Scientist: The target is the probable chemoreceptor glutamine deamidase CheD from Formivibrio citricus.

Target sequence: MNKRQEQGEAKRGAYLDPRFRLPLISLMPGEFQAGRGETGFTTLLGSCVAACIWDQDTGIGGMNHFLLPDSGDIDPTHAGWAKAARYGDHAMELLINKLIALGARREHLCAKLFGGGAVLAGSTSLIGERNAEFARRYLEIEGIQVMAQDLGGPLARQAYFFPANGEAFVRRITGTNRDLVMREIAFAKQLQQEETQGSVFLF

Starting nanobody, numbered sequentially: QVQLVESGGGLVQPGGSLRLSCAASRSLDFFLVVGWYRQAPGKERESVASHFLGSFIAYADSVKGRFTISRDNAKNTVYLQMNSLKPEDTAVYYCTTYAAKEREESWGQGTQVTVSS

A model of the two together, with the target as the first chain:
């Protein structure tokens, strides 16, 4: 197993955000985190998607930050889009299983979705739409209601999610964010390399 | 477990057309991926066409422009329209699905397509 994929839980501590005056944990691509109480989660999104999922009764919730591996072309070795779907399933299950382990009940989960922007130049304009559609479809199949979303379009986003009351905030970012673009390219490249090396996370 | 039943194969001359059907035992809405694979004698299985999330379609380069995948959600059926058939298209064609809840790929038993020159 690849340690990075199994240890996708963010481990950095919370910081006090002066705007919200609440603790926030920042998530990088491929990470998720969950908790209860006042701590929120934030992440910067280009073409990736954040699923914010919480139990309305208990306030237990969390956020992930994912993108699907590049499988727009059919893979002649049968690993094609089923492989991308398995990866996305796993990203969602890690978050949901953590919520359940903290005491959330699956039947009470709700979600909000953010991201999926067309922020990468060139032929990658469908990557954001694909990530967003996967998240919507996954949650539909699982019976988890999406209460709000801000998906697609040309802008990057900073998302904030506070599970205690299910509130989310989104700041759309104008202009090119070079660090974000480079970070997403690096993450996508890493996912591609793990697939070719026979990662045990090939779902 | 999902049951998939392919039909519509047969013998056809080069340049001809066939339409394959795959009846699923449950709603297509439960699948993240539906698609078609084929296996020619002595070769490995290869993906031919895929419908990802009901919105994104991909084809193998060797069939692009000639084959069209489609679906009828009311009949729980996936189709492969195959036009301009070539002897190289001779194979057993399999319907495949990936179901999120079961986390499981399912395969039909296959239907033979023979394109004889």
């Amino acid at each position: 197993m690849n340690k990075r994929q199994e240890q996708g839980e963010a481990k950095r501590g919370a910081y006090l955000d002066p705007r919200f005056r609440l603790p926030l944990i920042s998530l990088m691509p491929g990470e998720f985190q969950a908790g209860r109480g006042e701590t929120g989660f934030t992440t910067l999104l280009g073409s990736c998607v954040a699923a914010c999922i919480w139990d309305q009764d208990t306030g237990i919730g969390g956020m992930n930050h994912f993108l699907l591996p590049d499988s727009g072309d059919i893979d002649p070795t049968h690993a094609g889009w089923a492989k991308a779907a398995r990866y996305g399933d796993h990203a969602m299950e890690l978050l949901i299983n953590k919520l359940i382990a903290l005491g959330a009940r699956r039947e009470h989960l709700c979600a909000k979705l953010f991201g999926g922007g067309a922020v990468l130049a060139g032929s990658t304009s469908l990557i954001g739409e694909r990530n967003a559609e996967f998240a919507r479809r996954y949650l539909e199949i699982e019976g988890i209601q999406v209460m709000a979303q801000d998906l697609g379009g040309p802008l990057a986003r900073q998302a904030y999610f506070f599970p205690a009351n299910g509130e989310a905030f989104v700041r759309r970012i104008t202009g090119t964010n070079r660090d974000l673009v480079m970070r997403e390219i690096a993450f996508a490249k890493q996912l591609q390399q793990e697939e070719t090396q026979g990662s045990v996370f090939l779902f | 477990q999902v049951q998939l039943v392919e039909s519509g194969g047969g013998l056809v001359q080069p340049g001809g057309s066939l339409r394959l059907s795959c009846a699923a035992s449950r709603s297509l809405d439960f699948f993240l991926v539906v698609g078609w694979y084929r296996q020619a004698p002595g070769k490995e299985r290869e993906s031919v066409a895929s419908h990802f999330l009901g919105s994104f379609i991909a084809y193998a380069d060797s069939v692009k422009g000639r084959f069209t995948i489609s679906r009828d959600n009311a009949k729980n059926t996936v189709y492969l329209q195959m036009n301009s058939l070539k002897p190289e298209d001779t194979a057993v064609y399999y319907c495949t699905t990936y179901a999120a809840k079961e986390r499981e790929e399912s395969w039909g038993q296959g239907t033979q397509v023979t394109v004889s020159s």

Colleague: All structures and binding effects here are computed rather than measured.

Scientist: Could D29G in CDR1 with S50K in CDR2 cost the binder some of its grip?

Colleague: Yes, the predicted grip loosens greatly. D29 starts with a backbone hydrogen bond to target R137, while S50 has no steady partner. The variant cannot be placed reliably. Glycine may slacken the loop, or lysine may crowd the interface.

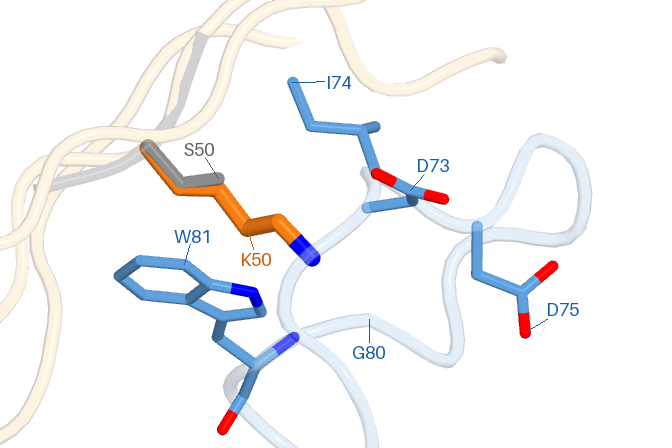
S50K laid onto the earlier pose near D73, I74, D75, G80 and W81, with the old side chain gray, the new one orange and target residues blue. Dashes in these pictures mark polar contacts in a single prediction; some don't hold up in repeat predictions, and the text doesn't count them.

Scientist: Does A58M in CDR2 weaken or strengthen the association?

Colleague: It is predicted to weaken it. Alanine fits against target I74 and W81, whereas methionine leaves the pose uncertain, perhaps for lack of room.

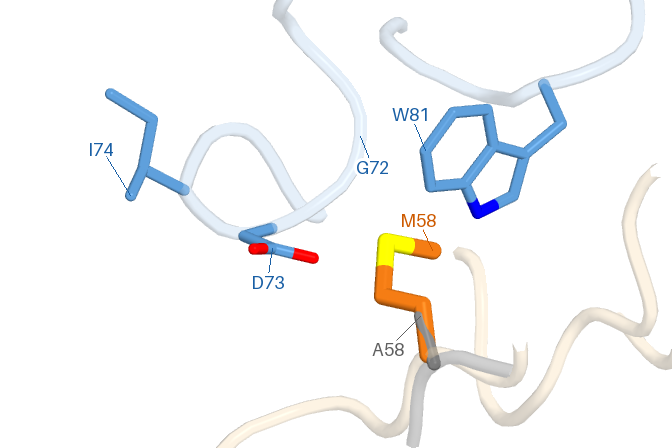
A58M with target D73, I74 and W81.

Scientist: Where does F52E in CDR2 stand relative to the working design, our best so far?

Colleague: Far behind in predicted binding. The ring lies against target L68, W81 and R130, and with glutamate no dependable pose emerges. Despite the arginine, this patch probably prefers a nonpolar partner.

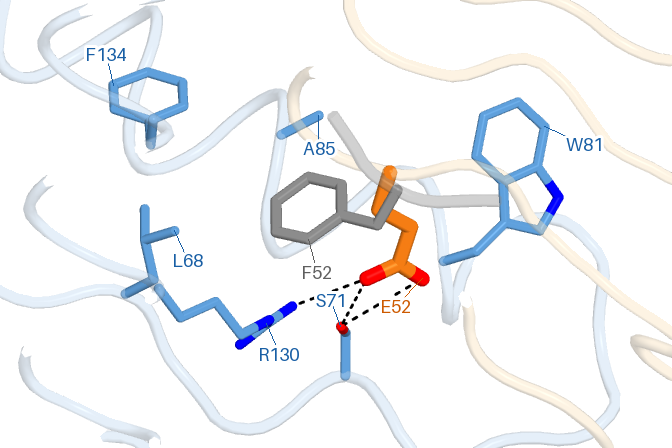
F52E with target L68, W81 and R130.

Scientist: Does E105D in CDR3 improve binding?

Colleague: Yes, the predictions say so, and we carry it forward. The shorter acid keeps the salt bridge to target R86 but leaves A82. Binder L53 gains a backbone hydrogen bond to R137, and binder A58 and A100 reach P76 and Y138 respectively. Binder R103 loses its bridge to E93, and F56 its contact with E133. The shorter reach may let the loops settle better.

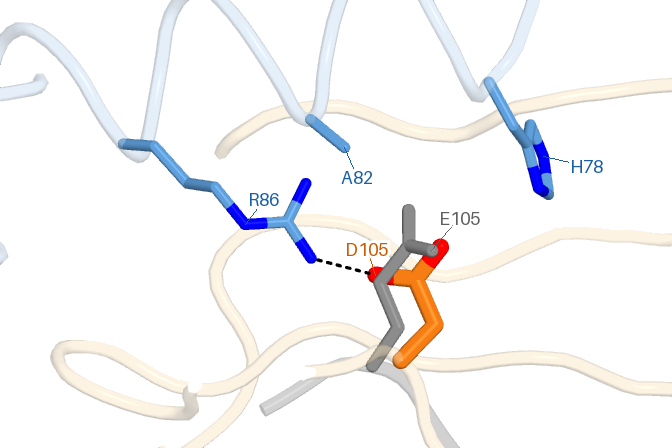
E105D with target H78, A82 and R86.

Scientist: Could F30Y in CDR1 with L53N loosen the grip?

Colleague: Yes, sharply, in the model. F30 rests on target I141, and L53 on E133, F134 and R137. The variant has no trustworthy placement. Both mutations add polarity where nonpolar side chains cover a target helix, so either could be responsible.

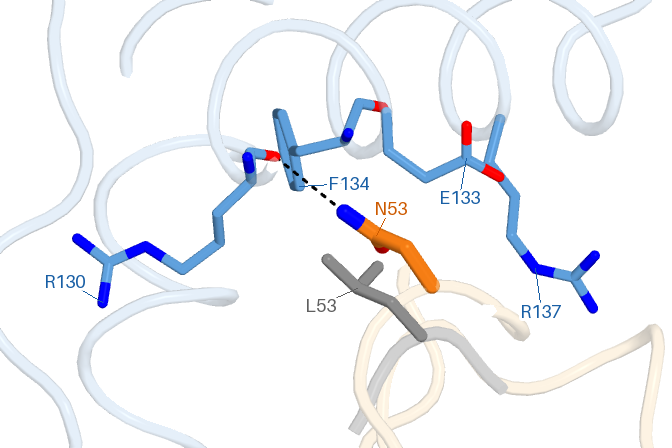
L53N with target E133, F134 and R137.

Scientist: Do V33T in CDR1 and T96L in CDR3 weaken or strengthen the association?

Colleague: Together they are expected to weaken it. Both original residues touch target H78, and V33 also meets W81. T33 contacts W81 and A82, while L96 only grazes A82. The pose shifts, and the backbones of binder F31 and L53 lose hydrogen bonds to R137, as does K101 to D89. Those losses may explain the decline.

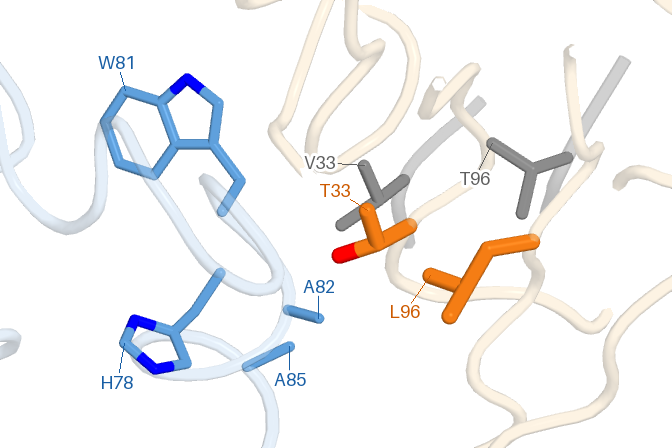
V33T and T96L with target H78, W81 and A82.

Scientist: Where does L53F with D105L stand?

Colleague: About level with the working design in predicted binding, so we keep neither. F53 trades its R137 contacts for target L68, A84 and A85, retaining E133 and F134. L105 cannot form the R86 salt bridge and just brushes A82. The pose moves, and the new packing may offset the lost polar contacts.

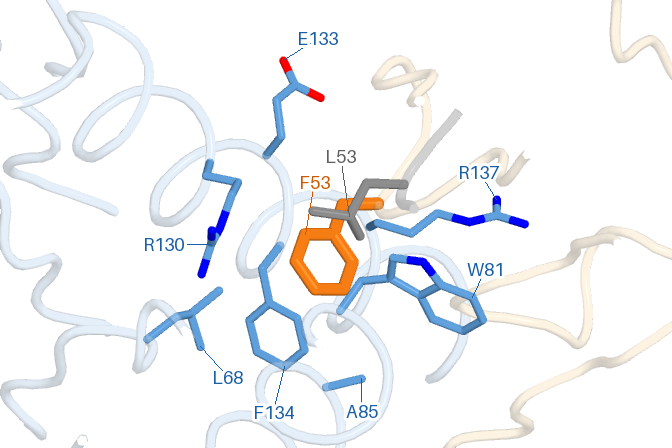
L53F with target L68, A85, E133, F134 and R137.

Scientist: Does Y98N in CDR3 improve binding?

Colleague: No, predicted binding is far worse. Tyrosine lies along target A85, R86 and D89 and hydrogen bonds to D89. With asparagine the model cannot settle on a pose. A small polar amide may suit this helix face poorly.

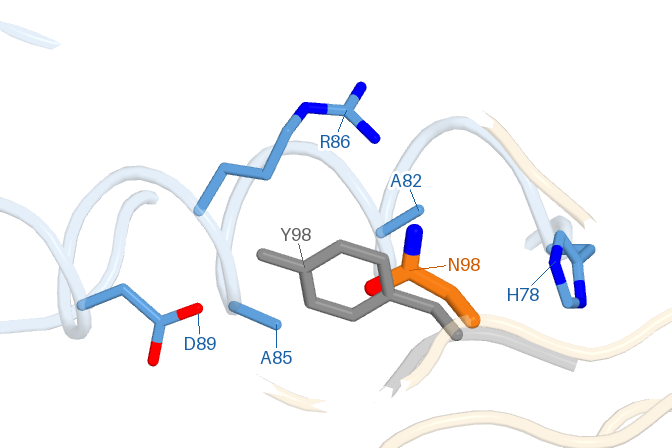
Y98N with target A85, R86 and D89.

Scientist: Could G54P in CDR2 with Y98V cost some grip?

Colleague: No, the predicted grip tightens greatly, and both join the working design. Glycine hardly reaches target R137, whereas proline rests on E133 and may stiffen the loop. Valine gives up the D89 hydrogen bond and nestles against A82. Binder S50 gains a hydrogen bond to H78, and L28 replaces D29 as a backbone partner of R137. Tyrosine is evidently dispensable here, though we cannot divide the credit between the mutations.

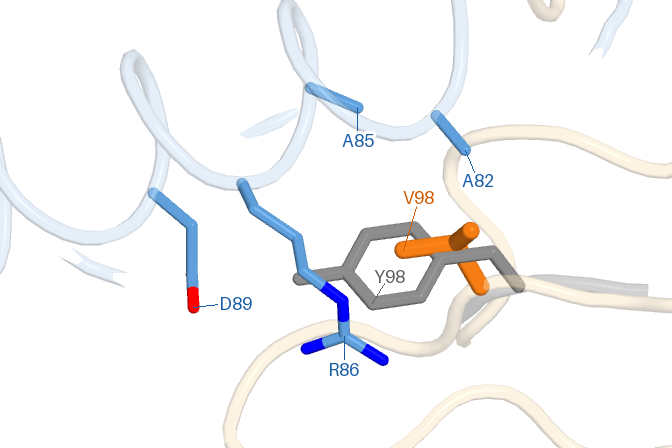
Y98V with target A82, A85, R86 and D89.

Scientist: Does F52L weaken or strengthen the association?

Colleague: It strengthens it in the model, so it stays. Leucine keeps target W81 and R130 while releasing L68, A85 and F134. Binder S50 now meets G80 and hydrogen bonds to the W81 backbone, and the backbone of binder F56 also bonds to W81. Unlike glutamate, leucine remains nonpolar, and its smaller size may let CDR2 sit closer.

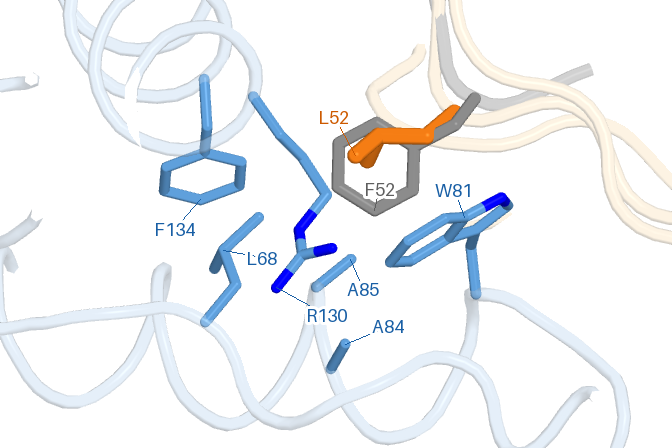
F52L with target L68, W81, A85, R130 and F134.

Scientist: Where does D29I stand against the working design?

Colleague: Far behind, by prediction. Aspartate only skims target R137 and I141. Isoleucine gains a backbone hydrogen bond to R137, and binder L32 gains A85, so the contacts do not explain the drop.

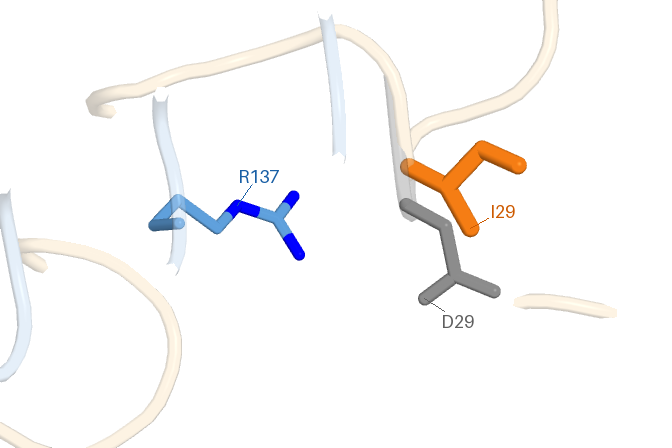
D29I with target R137.

Scientist: Does R103K in CDR3 improve binding?

Colleague: No, it is predicted to be roughly neutral, and arginine stays. R103 again bridges to target E93 in the working design, while lysine merely brushes R86. That bridge seems to contribute little.

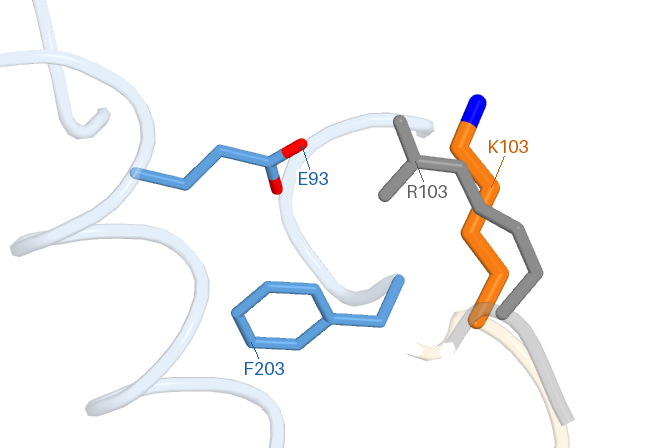
R103K with target E93 and F203.

Scientist: Could L32N in CDR1 cost some grip?

Colleague: Yes, a great deal in the prediction. Leucine contacts target D89, F134 and I141. Asparagine touches A85 and hydrogen bonds to D89, but abandons F134 and I141. Binder S50 and F56 also lose their hydrogen bonds to W81. The new polar contact apparently cannot replace the hydrophobic packing.

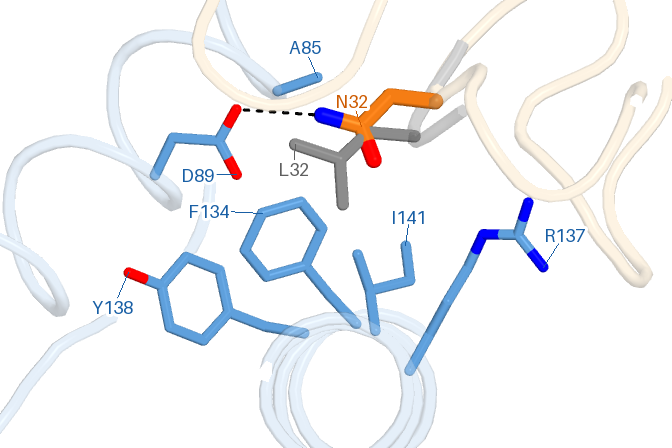
L32N with target A85, D89, F134 and I141.

Scientist: Do L52F and D105P weaken or strengthen the association?

Colleague: They weaken the predicted association severely. L52 contacts target W81 and R130, and D105 pairs with R86, but the variant has no reliable pose. Proline is its only difference from the working design just before F52L, which points to D105P. Since leucine there is tolerated alongside L53F, backbone restriction may matter more than the missing charge.

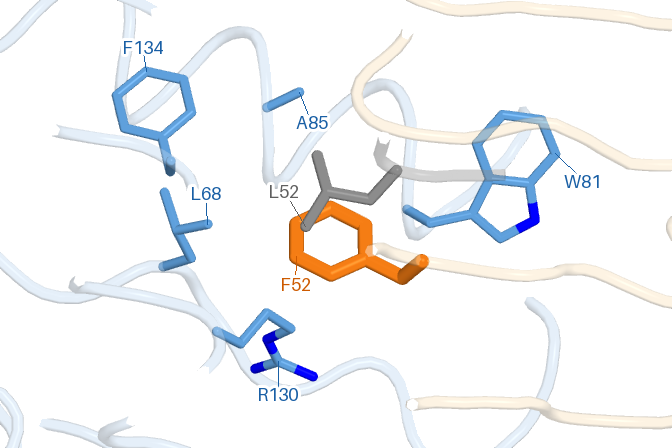
L52F with target L68, W81, R130 and F134.

Scientist: Where does F31I in CDR1 with S50H stand?

Colleague: Far behind in computed binding. I31 preserves the backbone hydrogen bond to target R137. Histidine leans on W81 but loses serine's G80 contact and its bond to the W81 backbone, and binder F56 loses its W81 hydrogen bond too. Crowding at position 50 would also fit the S50K step, but neither mutation appears alone.

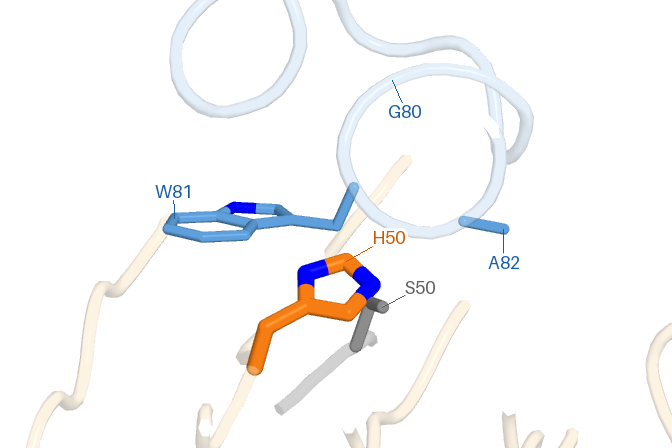
S50H with target G80, W81 and A82.

Scientist: Which design comes out best overall?

Colleague: The one carrying F52L, G54P, Y98V and E105D, with a confidently modelled interface and predicted binding far better than at the start.

Final sequence: QVQLVESGGGLVQPGGSLRLSCAASRSLDFFLVVGWYRQAPGKERESVASHLLPSFIAYADSVKGRFTISRDNAKNTVYLQMNSLKPEDTAVYYCTTVAAKEREDSWGQGTQVTVSS

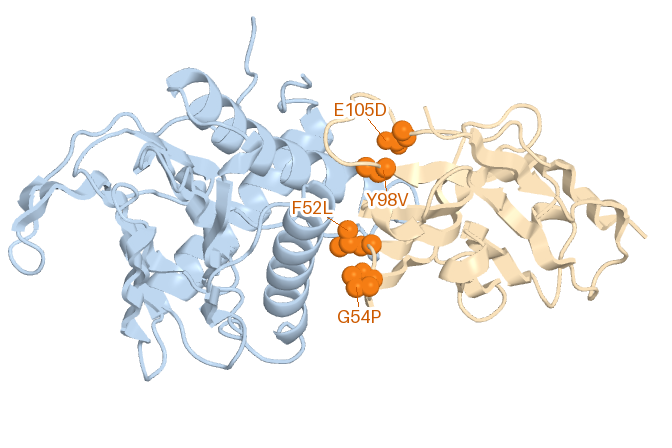
The final complex, with the target pale blue, the binder pale orange and side chains that differ from the start as orange spheres.

Scientist: What does this target want from a binder?

Colleague: The predictions favor nonpolar side chains of the right size against its helices. Binder L32 covers target F134 and I141, while V33, L52 and F56 gather around W81, with leucine preferred to phenylalanine at 52. Binder L53 lies against R137, and P54 and V98, favored as a pair, meet E133 and A82 respectively.

Polar contacts surround that core. The CDR1 backbone bonds to target R137, and small binder S50 to the W81 backbone. In CDR3, aspartate is preferred to glutamate at 105 opposite R86, and K101 pairs with E142, while 103 accepts arginine or lysine.

The predictions argue against asparagine at binder 32 or 98, glutamate at 52, isoleucine at 29, methionine at 58 and proline at 105. Large residues at 50 and a polar one at 53 also look unfavorable, though that evidence comes only from paired mutations.